A review of antibody Fv variants against SecB

The target was the preprotein translocase subunit SecB from a Clostridiales bacterium.

Target sequence: MEKHAKLITYKINEIEYKFNEGIKPGEKFQITPKIECKMGRNDKTLFINLSVRINEDISSPVPFNIKVAIFSTFAVVEEADQQVYIAEAIETLYPFLRAAVASITANCNIPPYVLPIINPESATPEGNKEKLN

Starting Fv, with the heavy chain (HC) and light chain (LC) each numbered sequentially: VH: DVQLQESGPSLVKPSQTLSLTCSVTGDSIKTKAWSWIRKFPGNRLEYMGYVFIKGITNYNPSLKSRISITRDTSKNQYYLDLNSVTTEDTATYYCANFDSTYWGQGTLVTVSA VL: DIVLTQSPATLSVTPGNSVSLSCRASQSVDNFLHWYQQKSHESPRLLIKYATKLESGIPSRFRGRGRGTRFRLSINSVETEDFGMYFCQQDNFDQFTFGGGTKLEIK

This is the structural model for those sequences.
Amino acid sequence: MEKHAKLITYKINEIEYKFNEGIKPGEKFQITPKIECKMGRNDKTLFINLSVRINEDISSPVPFNIKVAIFSTFAVVEEADQQVYIAEAIETLYPFLRAAVASITANCNIPPYVLPIINPESATPEGNKEKLN
Amino acid sequence: DVQLQESGPSLVKPSQTLSLTCSVTGDSIKTKAWSWIRKFPGNRLEYMGYVFIKGITNYNPSLKSRISITRDTSKNQYYLDLNSVTTEDTATYYCANFDSTYWGQGTLVTVSA
Amino acid sequence: DIVLTQSPATLSVTPGNSVSLSCRASQSVDNFLHWYQQKSHESPRLLIKYATKLESGIPSRFRGRGRGTRFRLSINSVETEDFGMYFCQQDNFDQFTFGGGTKLEIK
Repeated sequence: MEKHAKLITYKINEIEYKFNEGIKPGEKFQITPKIECKMGRNDKTLFINLSVRINEDISSPVPFNIKVAIFSTFAVVEEADQQVYIAEAIETLYPFLRAAVASITANCNIPPYVLPIINPESATPEGNKEKLN
Repeated sequence: DVQLQESGPSLVKPSQTLSLTCSVTGDSIKTKAWSWIRKFPGNRLEYMGYVFIKGITNYNPSLKSRISITRDTSKNQYYLDLNSVTTEDTATYYCANFDSTYWGQGTLVTVSA
Repeated sequence: DIVLTQSPATLSVTPGNSVSLSCRASQSVDNFLHWYQQKSHESPRLLIKYATKLESGIPSRFRGRGRGTRFRLSINSVETEDFGMYFCQQDNFDQFTFGGGTKLEIK
């Protein structure tokens, strides 16, 4: 299927990593990534920020906190509703977000964490998979 | 023939969490973005945020420390949680689709001791 | 932060006359500017999307124009059903914000 916007450039404009010293060694924990997408437009250019935060919620601490933000530009190829551009941008950028998180965790002497495999129409950070046929 | 219906308490005490449910009929919430909007006394509207595919959200920065919008696609519902409320959070709360072509009827939530 | 300023705050008009409502953005929102009507005891109703696109079922007497930072909503030959609050709303960049509204009332 042909997309309505085409990626021009992207960059990771923010990386944050913090180790949480209060977590006891060997304790099990659950990672719940929170992903945020923001979009702006100027003429035929879309500006998209896709970011993830891991364990911003203090009530569910894990051994590390991470933020990664990708800033990108897309060229509008065909006019569409805003939701269409956002979904396409997520599909395009999500692999880069996954790679960044995995690389950060690998380089911090902890087991690499890989964001879930996500179909743009069917998946959420909370594990919503009902869109799979 | 999409319909949205807000539900939840009409009275919440200060410092508690305001929790509302939006039930959607006539369309699936899976592939679209869904919003919460509130109207204060004095006719001021505030866009609170939306939830979209992958659970991806976009929140009003003024609320970002207190707001959570989540969804349950198996129930075709999405939710608002607003923490640490004050009397300034008294408002009529609306759920709406992202395009704002369909709105719930609104539910008045009063924050009072 | 993108602030939308609507003017006038109140507009009194005799039915049959035409009016124009203003919405100014503090920075460009391109065409991501939308107009809503809200009558007493009703939910808001979308009139115009993307600055100029009239929504289905909205009378042709409503017209939107503008791009960037300056927008107008025109109502030709105001009818009694048109009285109420009118809001502009933008959803460009990091913020989704509403203007303060213009009350359209009978003169």

All structures and outcomes described here were predicted by computation, and none was measured in an assay.

With HC T57F, the modelled complex seemed more tightly bound than the starting one. The threonine, in CDR-H2, had contributed a backbone-to-backbone hydrogen bond with I35 on a target strand. Phenylalanine kept that bond, added another to target C37 and laid its ring against K34, I35 and E36, while HC K54 picked up contact with target Y94. An aromatic ring can cover the aliphatic parts of lysine and glutamate, so the gain plausibly came from extra buried surface and closer pairing with the strand. This variant became the current lead.

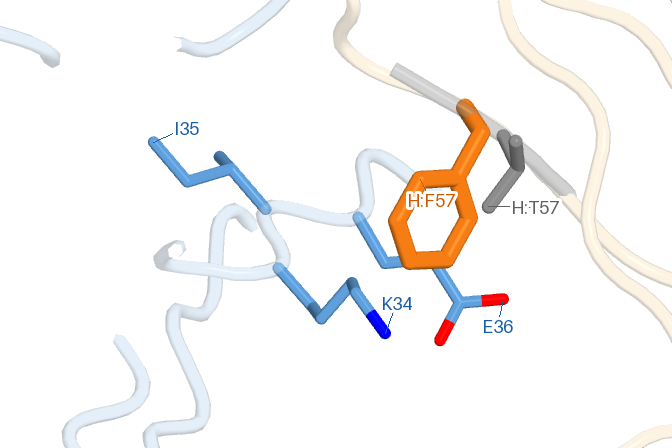
HC T57F beside target K34, I35 and E36, with the old side chain in gray, the new one in orange and target residues in blue. Only one of the repeated predictions is pictured each time, with dashes for its possible hydrogen bonds; the text follows the consensus of the predictions, so the two can differ.

Computationally, the binder carrying LC F93Q bound far less favorably than the current lead. The phenylalanine, in CDR-L3, had only grazed target M39 in the lead, yet with glutamine the Fv could not be placed reliably on the target. So light a contact did not explain so large a loss. A nonpolar side chain here may have helped to shape the loop. F93 was retained.

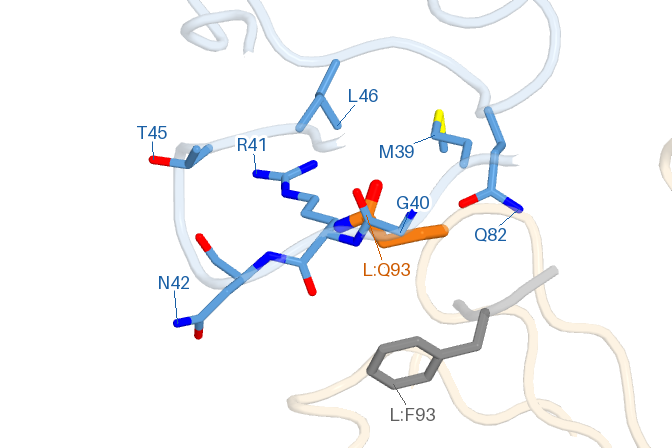
LC F93Q laid onto the earlier design's pose, near target M39, G40, R41 and N42.

HC Y50D/LC D94Y was predicted to reduce affinity sharply. HC Y50 had lain at the edge of contact with target C37 and I86, and the shorter aspartate made no lasting contact. The new LC tyrosine rested against target K38, which the aspartate had only brushed. Elsewhere, HC K54 lost target I90 and LC D30 lost its hydrogen bond to the backbone of target D43. Putting a charge in place of a ring near nonpolar surface may have been costly, but the two replacements were not tested apart. Neither was kept.

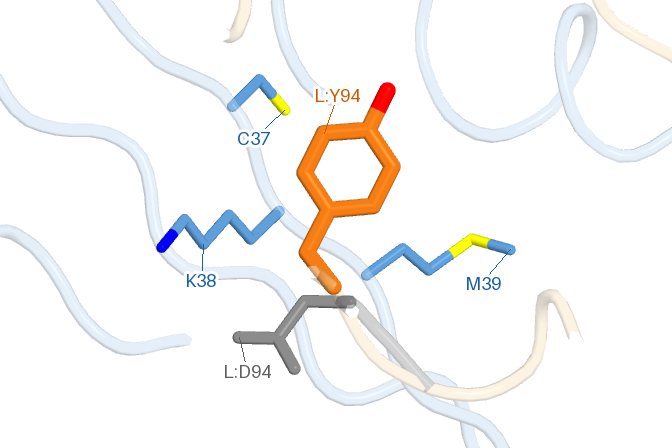
LC D94Y beside target C37, K38 and M39.

With HC F52L, the predicted complex seemed more loosely bound. The phenylalanine had spanned Q83, I86 and A87 on a target helix, whereas leucine reached only I86. The pose shifted, HC I53 came away from target A87 and I90, and HC K54 also lost I90. In this background, the smaller side chain apparently could not hold CDR-H2 in the same position against the helix. The current lead was unchanged.

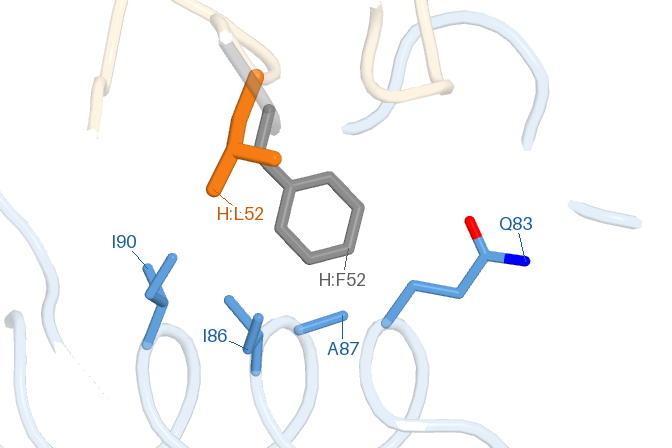
HC F52L against target Q83, I86, A87 and I90.

In the calculations, the binder carrying HC K54L bound comparably to the current lead. The lysine had touched target I90, Y94 and I118 and formed a salt bridge with E91. Leucine gave up I90 and the salt bridge, kept Y94 and I118, and reached A123 and P125, with a backbone hydrogen bond to A123. HC Y59 lost a backbone hydrogen bond to target E36. Gains and losses seemed to cancel, suggesting that this largely nonpolar patch did not require a positive charge. The replacement was not adopted.

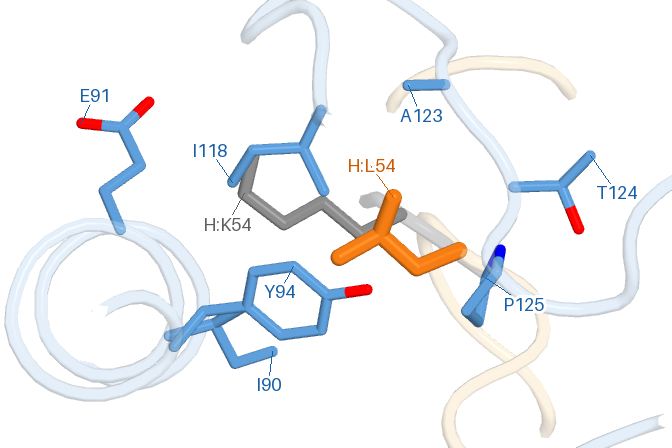
HC K54L among target I90, E91, Y94, I118, A123 and P125.

HC K54W/LC N92A was predicted to enhance affinity. Tryptophan kept the contacts with target I90 and I118, gave up Y94 and the E91 salt bridge, and extended to N119 and P120, hydrogen bonding to the N119 backbone. In CDR-L3, the asparagine had leaned on target R41 and bonded to its backbone, and alanine held R41 through a backbone-to-backbone bond. LC D94 gained hydrogen bonds to the target M39 backbone. Against this, HC I56 lost target E36 and C37, and LC D30 came close to the like charge of target D43. A broad indole on nonpolar surface and better pairing by CDR-L3 were both plausible causes, and the credit could not be divided. Both replacements entered the current lead.

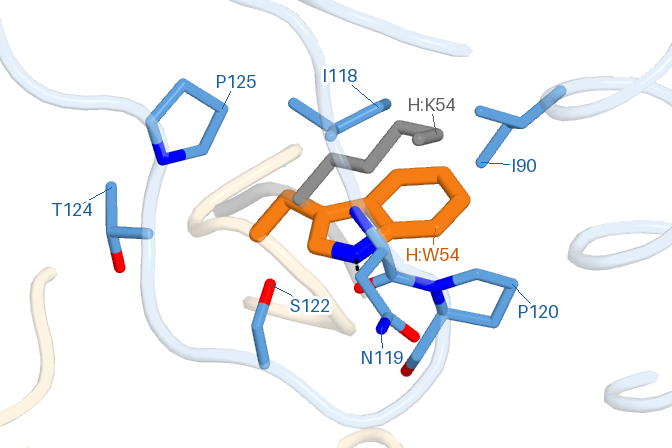
HC K54W among target I90, I118, N119 and P120.

With HC Y50H/F52G and LC F32T together, the complex seemed far more loosely bound, and the prediction settled on no dependable arrangement. In the lead, HC F52 had covered target Q83, I86 and A87, HC Y50 had lightly met C37 and I86, and LC F32 in CDR-L1 had rested on R41 and Q82. Shrinking or removing these rings together probably took away too much support from both chains. The variant was set aside.

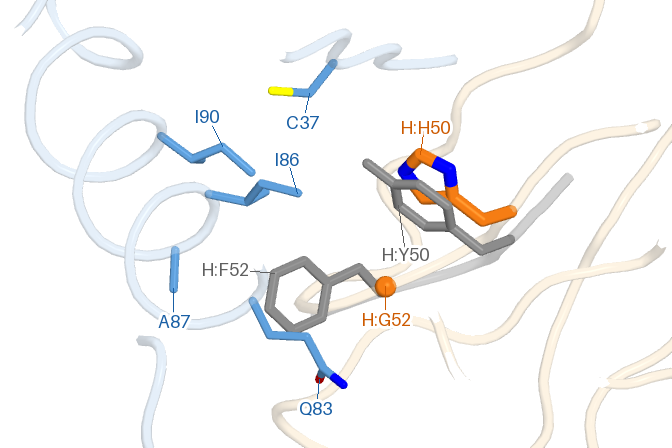
HC F52G and HC Y50H near target C37, Q83, I86, A87 and I90.

The binder carrying LC D94T was computed to bind about as well as the current lead. Threonine preserved the aspartate's hydrogen bonds to the target M39 backbone but lost its packing against K38 and M39. On the HC, Y50 gained a hydrogen bond to the target C37 backbone, N58 gained one to E36, and W54 reached T124. The negative charge therefore looked dispensable, even beside target K38. D94 stayed for the time being.

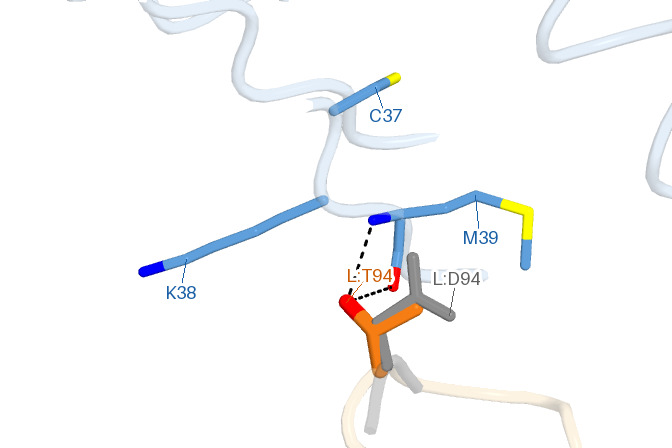
LC D94T beside target C37, K38 and M39.

HC F57W/F98W was an affinity-reducing change in the prediction. W57 kept the backbone bonds to target I35 and C37 and still lay on I35 and E36, but no longer touched K34. In CDR-H3, W98 met the same target residues as the phenylalanine had, namely Q82, Q83 and I86. The larger rings thus engaged no new residues and may have fitted less well, although the loss could not be assigned to either. Both phenylalanines were retained.

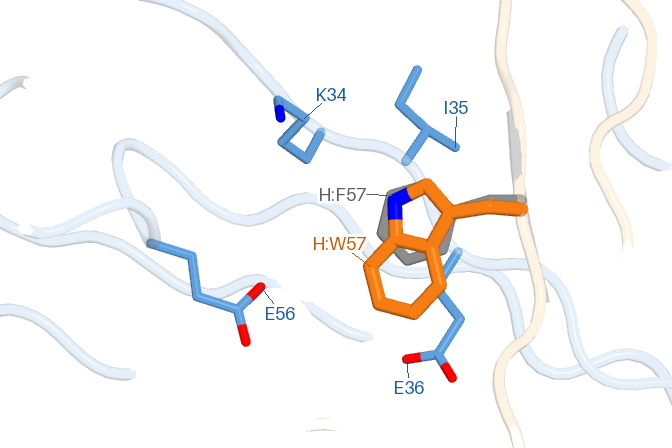
HC F57W beside target K34, I35 and E36.

With HC G55L/LC F32S, the modelled complex seemed much more loosely bound. Leucine settled against target I35, which the glycine had hardly reached, and HC K30 gained a salt bridge with target E121. However, serine kept only a faint contact with target R41, where LC F32 had covered both R41 and Q82. HC I53 also lost target A87, and LC D94 lost its packing against M39. Removing the ring could have been responsible, as could replacing a glycine that may have let CDR-H2 turn tightly. Neither replacement was carried forward.

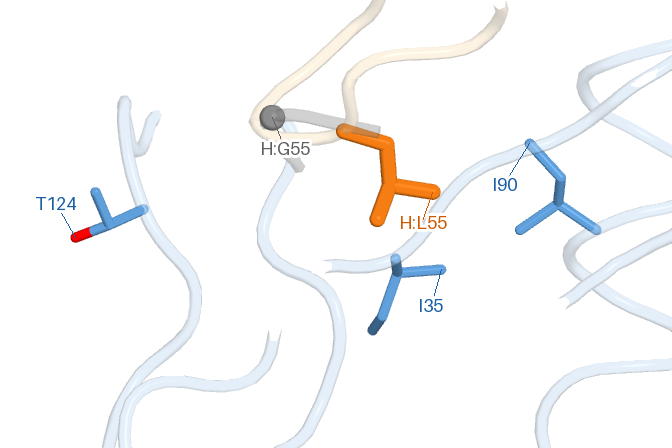
HC G55L near target I35, I90 and T124.

Computationally, the binder carrying HC N58L/LC F32W bound far less favorably than the current lead. Leucine traded the asparagine's hydrogen bond to the target C37 backbone for contact with K38, and HC Y50 took up a bond to that backbone. Tryptophan kept target R41 and Q82 and added M39 and Y85. Meanwhile, HC I53 lost target A87, HC F98 lost I86 and LC F93 lost G40. The bulkier ring may have pushed its neighbors off the target, though the HC replacement could also have contributed. The lead stood.

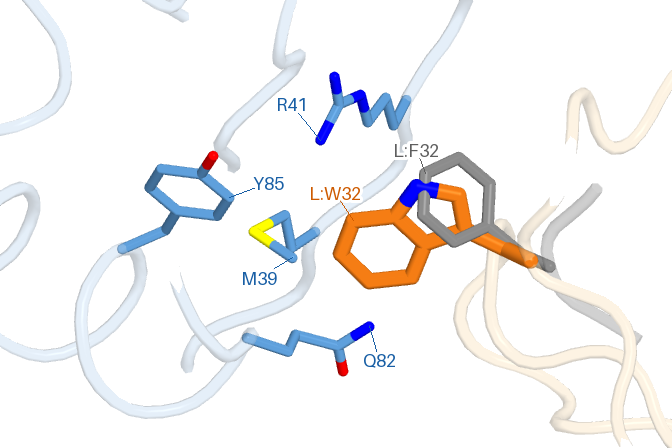
LC F32W among target M39, R41, Q82 and Y85.

HC F57A combined with LC D91S/A92G was predicted to lower affinity. Alanine preserved the backbone bonds to target I35 and C37 but gave up the ring's contacts with K34, I35 and E36. LC S91 kept a backbone hydrogen bond to target Q82 and added a further bond to it, while LC G92 still paired with R41. LC D94 lost its packing against target M39. Since the hydrogen bonds at the replaced positions survived, lost packing or a more flexible CDR-L3 seemed the likelier causes. None of these replacements was kept.

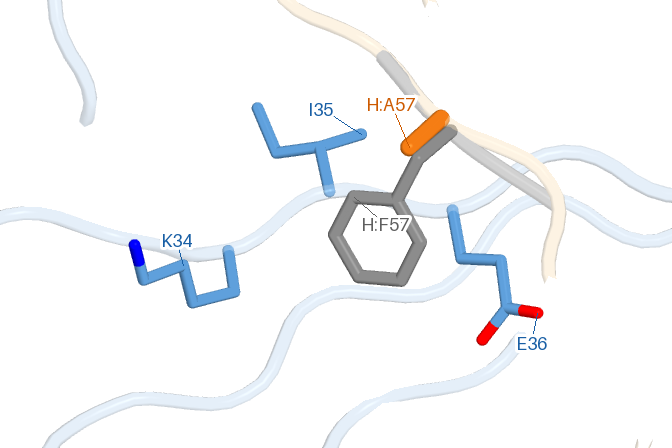
HC F57A beside target K34, I35 and E36.

With HC K30H, the predicted complex seemed just as tightly bound. The lysine, in CDR-H1, had only skimmed target E121 and S122. Histidine touched A123 and hydrogen bonded to its backbone, but HC W54 lost its bond to the target N119 backbone. This looked like an even exchange at the rim of the interface, and K30 remained.

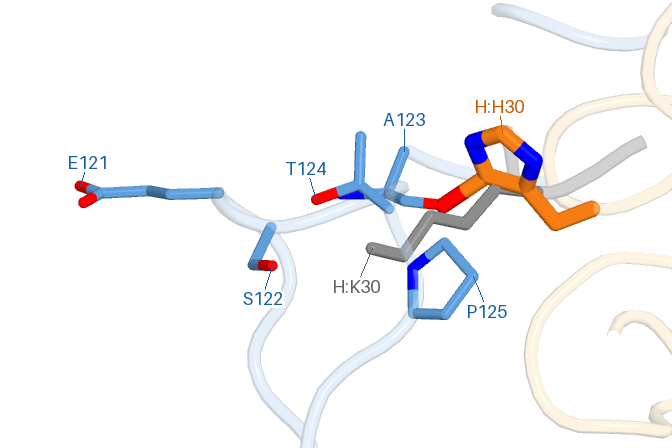
HC K30H near target E121, S122 and A123.

The binder carrying HC F52L with LC F93L/D94T was computed to bind more favorably than the current lead. HC L52 left target Q83 and A87, kept I86 and reached C37 and I90, bridging strand and helix. LC L93 only brushed target M39 and G40, where the phenylalanine had rested on G40. LC T94 kept K38 and the hydrogen bonds to the M39 backbone, though it no longer packed against M39. HC Y50 took over from HC N58 in bonding to the target C37 backbone, HC W54 gained Y94 and HC I56 regained E36, while HC A33 lost its bond to Q83.

Alone, HC F52L had been unfavorable in an earlier lead and LC D94T had been neutral, so the gain seemed to depend on context or on LC F93L, which was never isolated. Leucine at HC 52 may have sat differently once W54 was present. Unlike glutamine, leucine also kept LC 93 nonpolar. All three replacements joined the current lead.

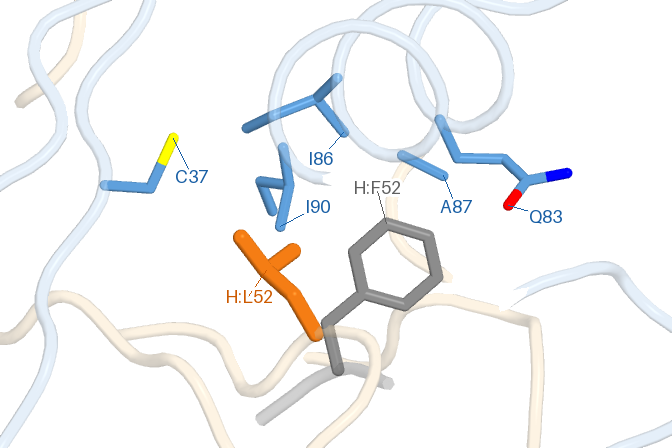
HC F52L among target C37, Q83, I86, A87 and I90.

HC G55Y was predicted to be an affinity-reducing change. The glycine had made no persistent target contact. Tyrosine reached target T124 and P125, and HC T73 gained a hydrogen bond to the E121 backbone, but HC I53 lost I90 and HC W54 lost E91. The new peripheral contacts apparently came at the expense of the loop's seating on the helix. This agreed with the earlier variant containing HC G55L, and the glycine was retained.

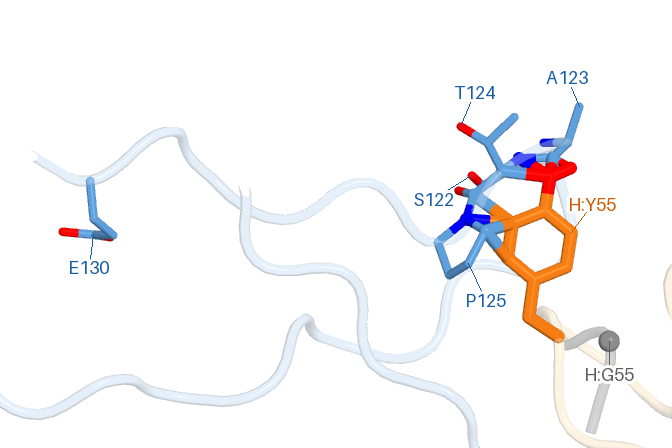
HC G55Y near target A123, T124 and P125.

With LC K53H, the modelled complex seemed about as tightly bound as before. The lysine, in CDR-L2, had made only marginal contact with target E79, and histidine made no steady contact. The opposite charges had probably contributed little at this distant edge. The current lead was unchanged.

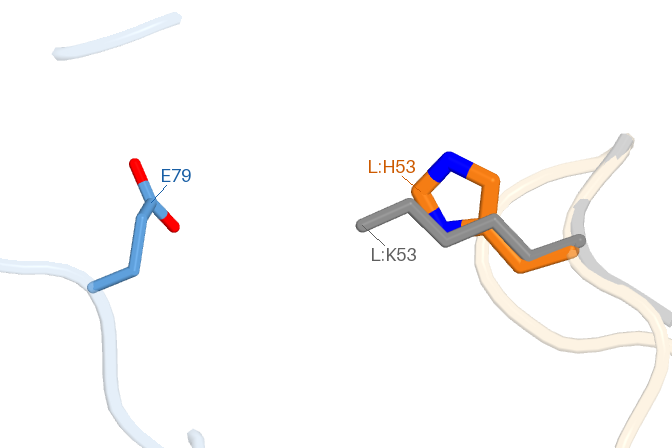
LC K53H near target E79.

Computationally, the binder carrying HC Y50R/L52K/F57Y bound far less favorably than the current lead, and its position on the target became uncertain. Y50 had bonded to the target C37 backbone, L52 had nestled among C37, I86 and I90, and F57 had lain along K34, I35 and E36. Introducing positive charges at a largely nonpolar site was the likeliest problem, but the effect of the added hydroxyl at HC 57 could not be separated. The variant was not adopted.

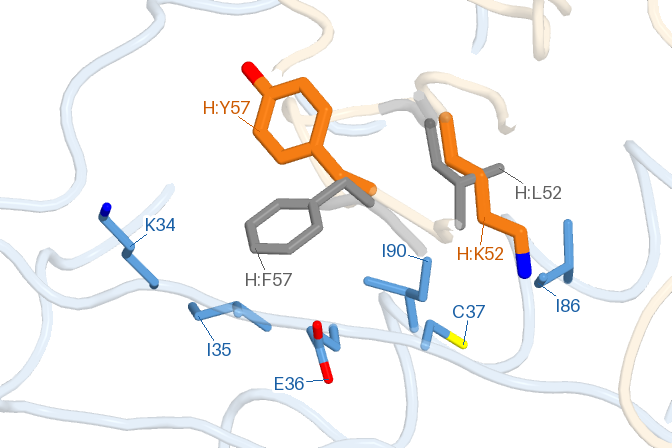
HC L52K and HC F57Y laid onto the earlier design's pose, near target K34, I35, E36, C37, I86 and I90.

The best design overall carried HC F52L/K54W/T57F and LC N92A/F93L/D94T. It was predicted to bind far more favorably than the starting Fv, with a confidently modelled interface.

Final sequence: VH: DVQLQESGPSLVKPSQTLSLTCSVTGDSIKTKAWSWIRKFPGNRLEYMGYVLIWGIFNYNPSLKSRISITRDTSKNQYYLDLNSVTTEDTATYYCANFDSTYWGQGTLVTVSA VL: DIVLTQSPATLSVTPGNSVSLSCRASQSVDNFLHWYQQKSHESPRLLIKYATKLESGIPSRFRGRGRGTRFRLSINSVETEDFGMYFCQQDALTQFTFGGGTKLEIK

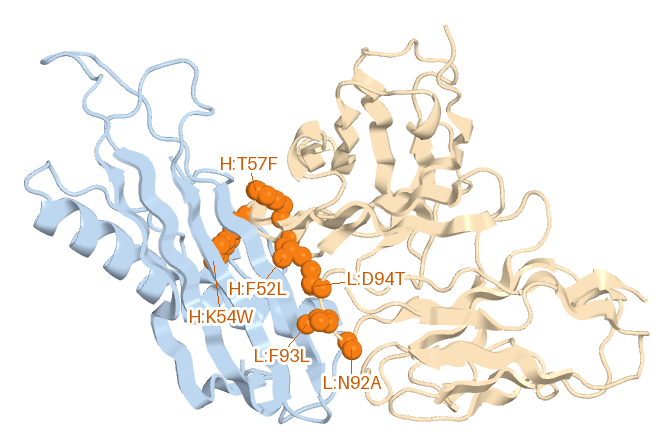
The whole final complex, with the target in pale blue, the binder in pale orange and side chains that differ from the start as orange spheres.

Taken together, the predictions favored a binder that paired with the backbone of the target strand from K34 to R41 and covered the neighboring helix with nonpolar side chains. Along the strand, HC F57 bonded to target I35 and C37, HC Y50 to C37, LC T94 to M39 and LC A92 to R41. Phenylalanine suited HC 57, while small, uncharged residues sufficed at LC 92 and 94. Around target I86, A87 and I90, the favored arrangement was aliphatic side chains at HC 52, 53 and 56, with tryptophan at HC 54 extending to Y94 and I118. Leucine at HC 52 was favored only alongside other replacements. Phenylalanines at HC 98 and LC 32 covered the area around target M39, R41 and Q82.

The predictions argued against glutamine at LC 93, where phenylalanine and leucine were both accommodated, and against a bulky residue in place of HC G55. Every variant that replaced HC Y50 or LC F32 fared far worse, as did the one with a charge at HC 52, although all of these carried other replacements too. Enlarging HC 57 and 98 together was also disfavored, and histidine at the rim positions HC 30 and LC 53 made little difference. New contacts at the periphery were not favored when they came with a looser hold on target A87 or I90.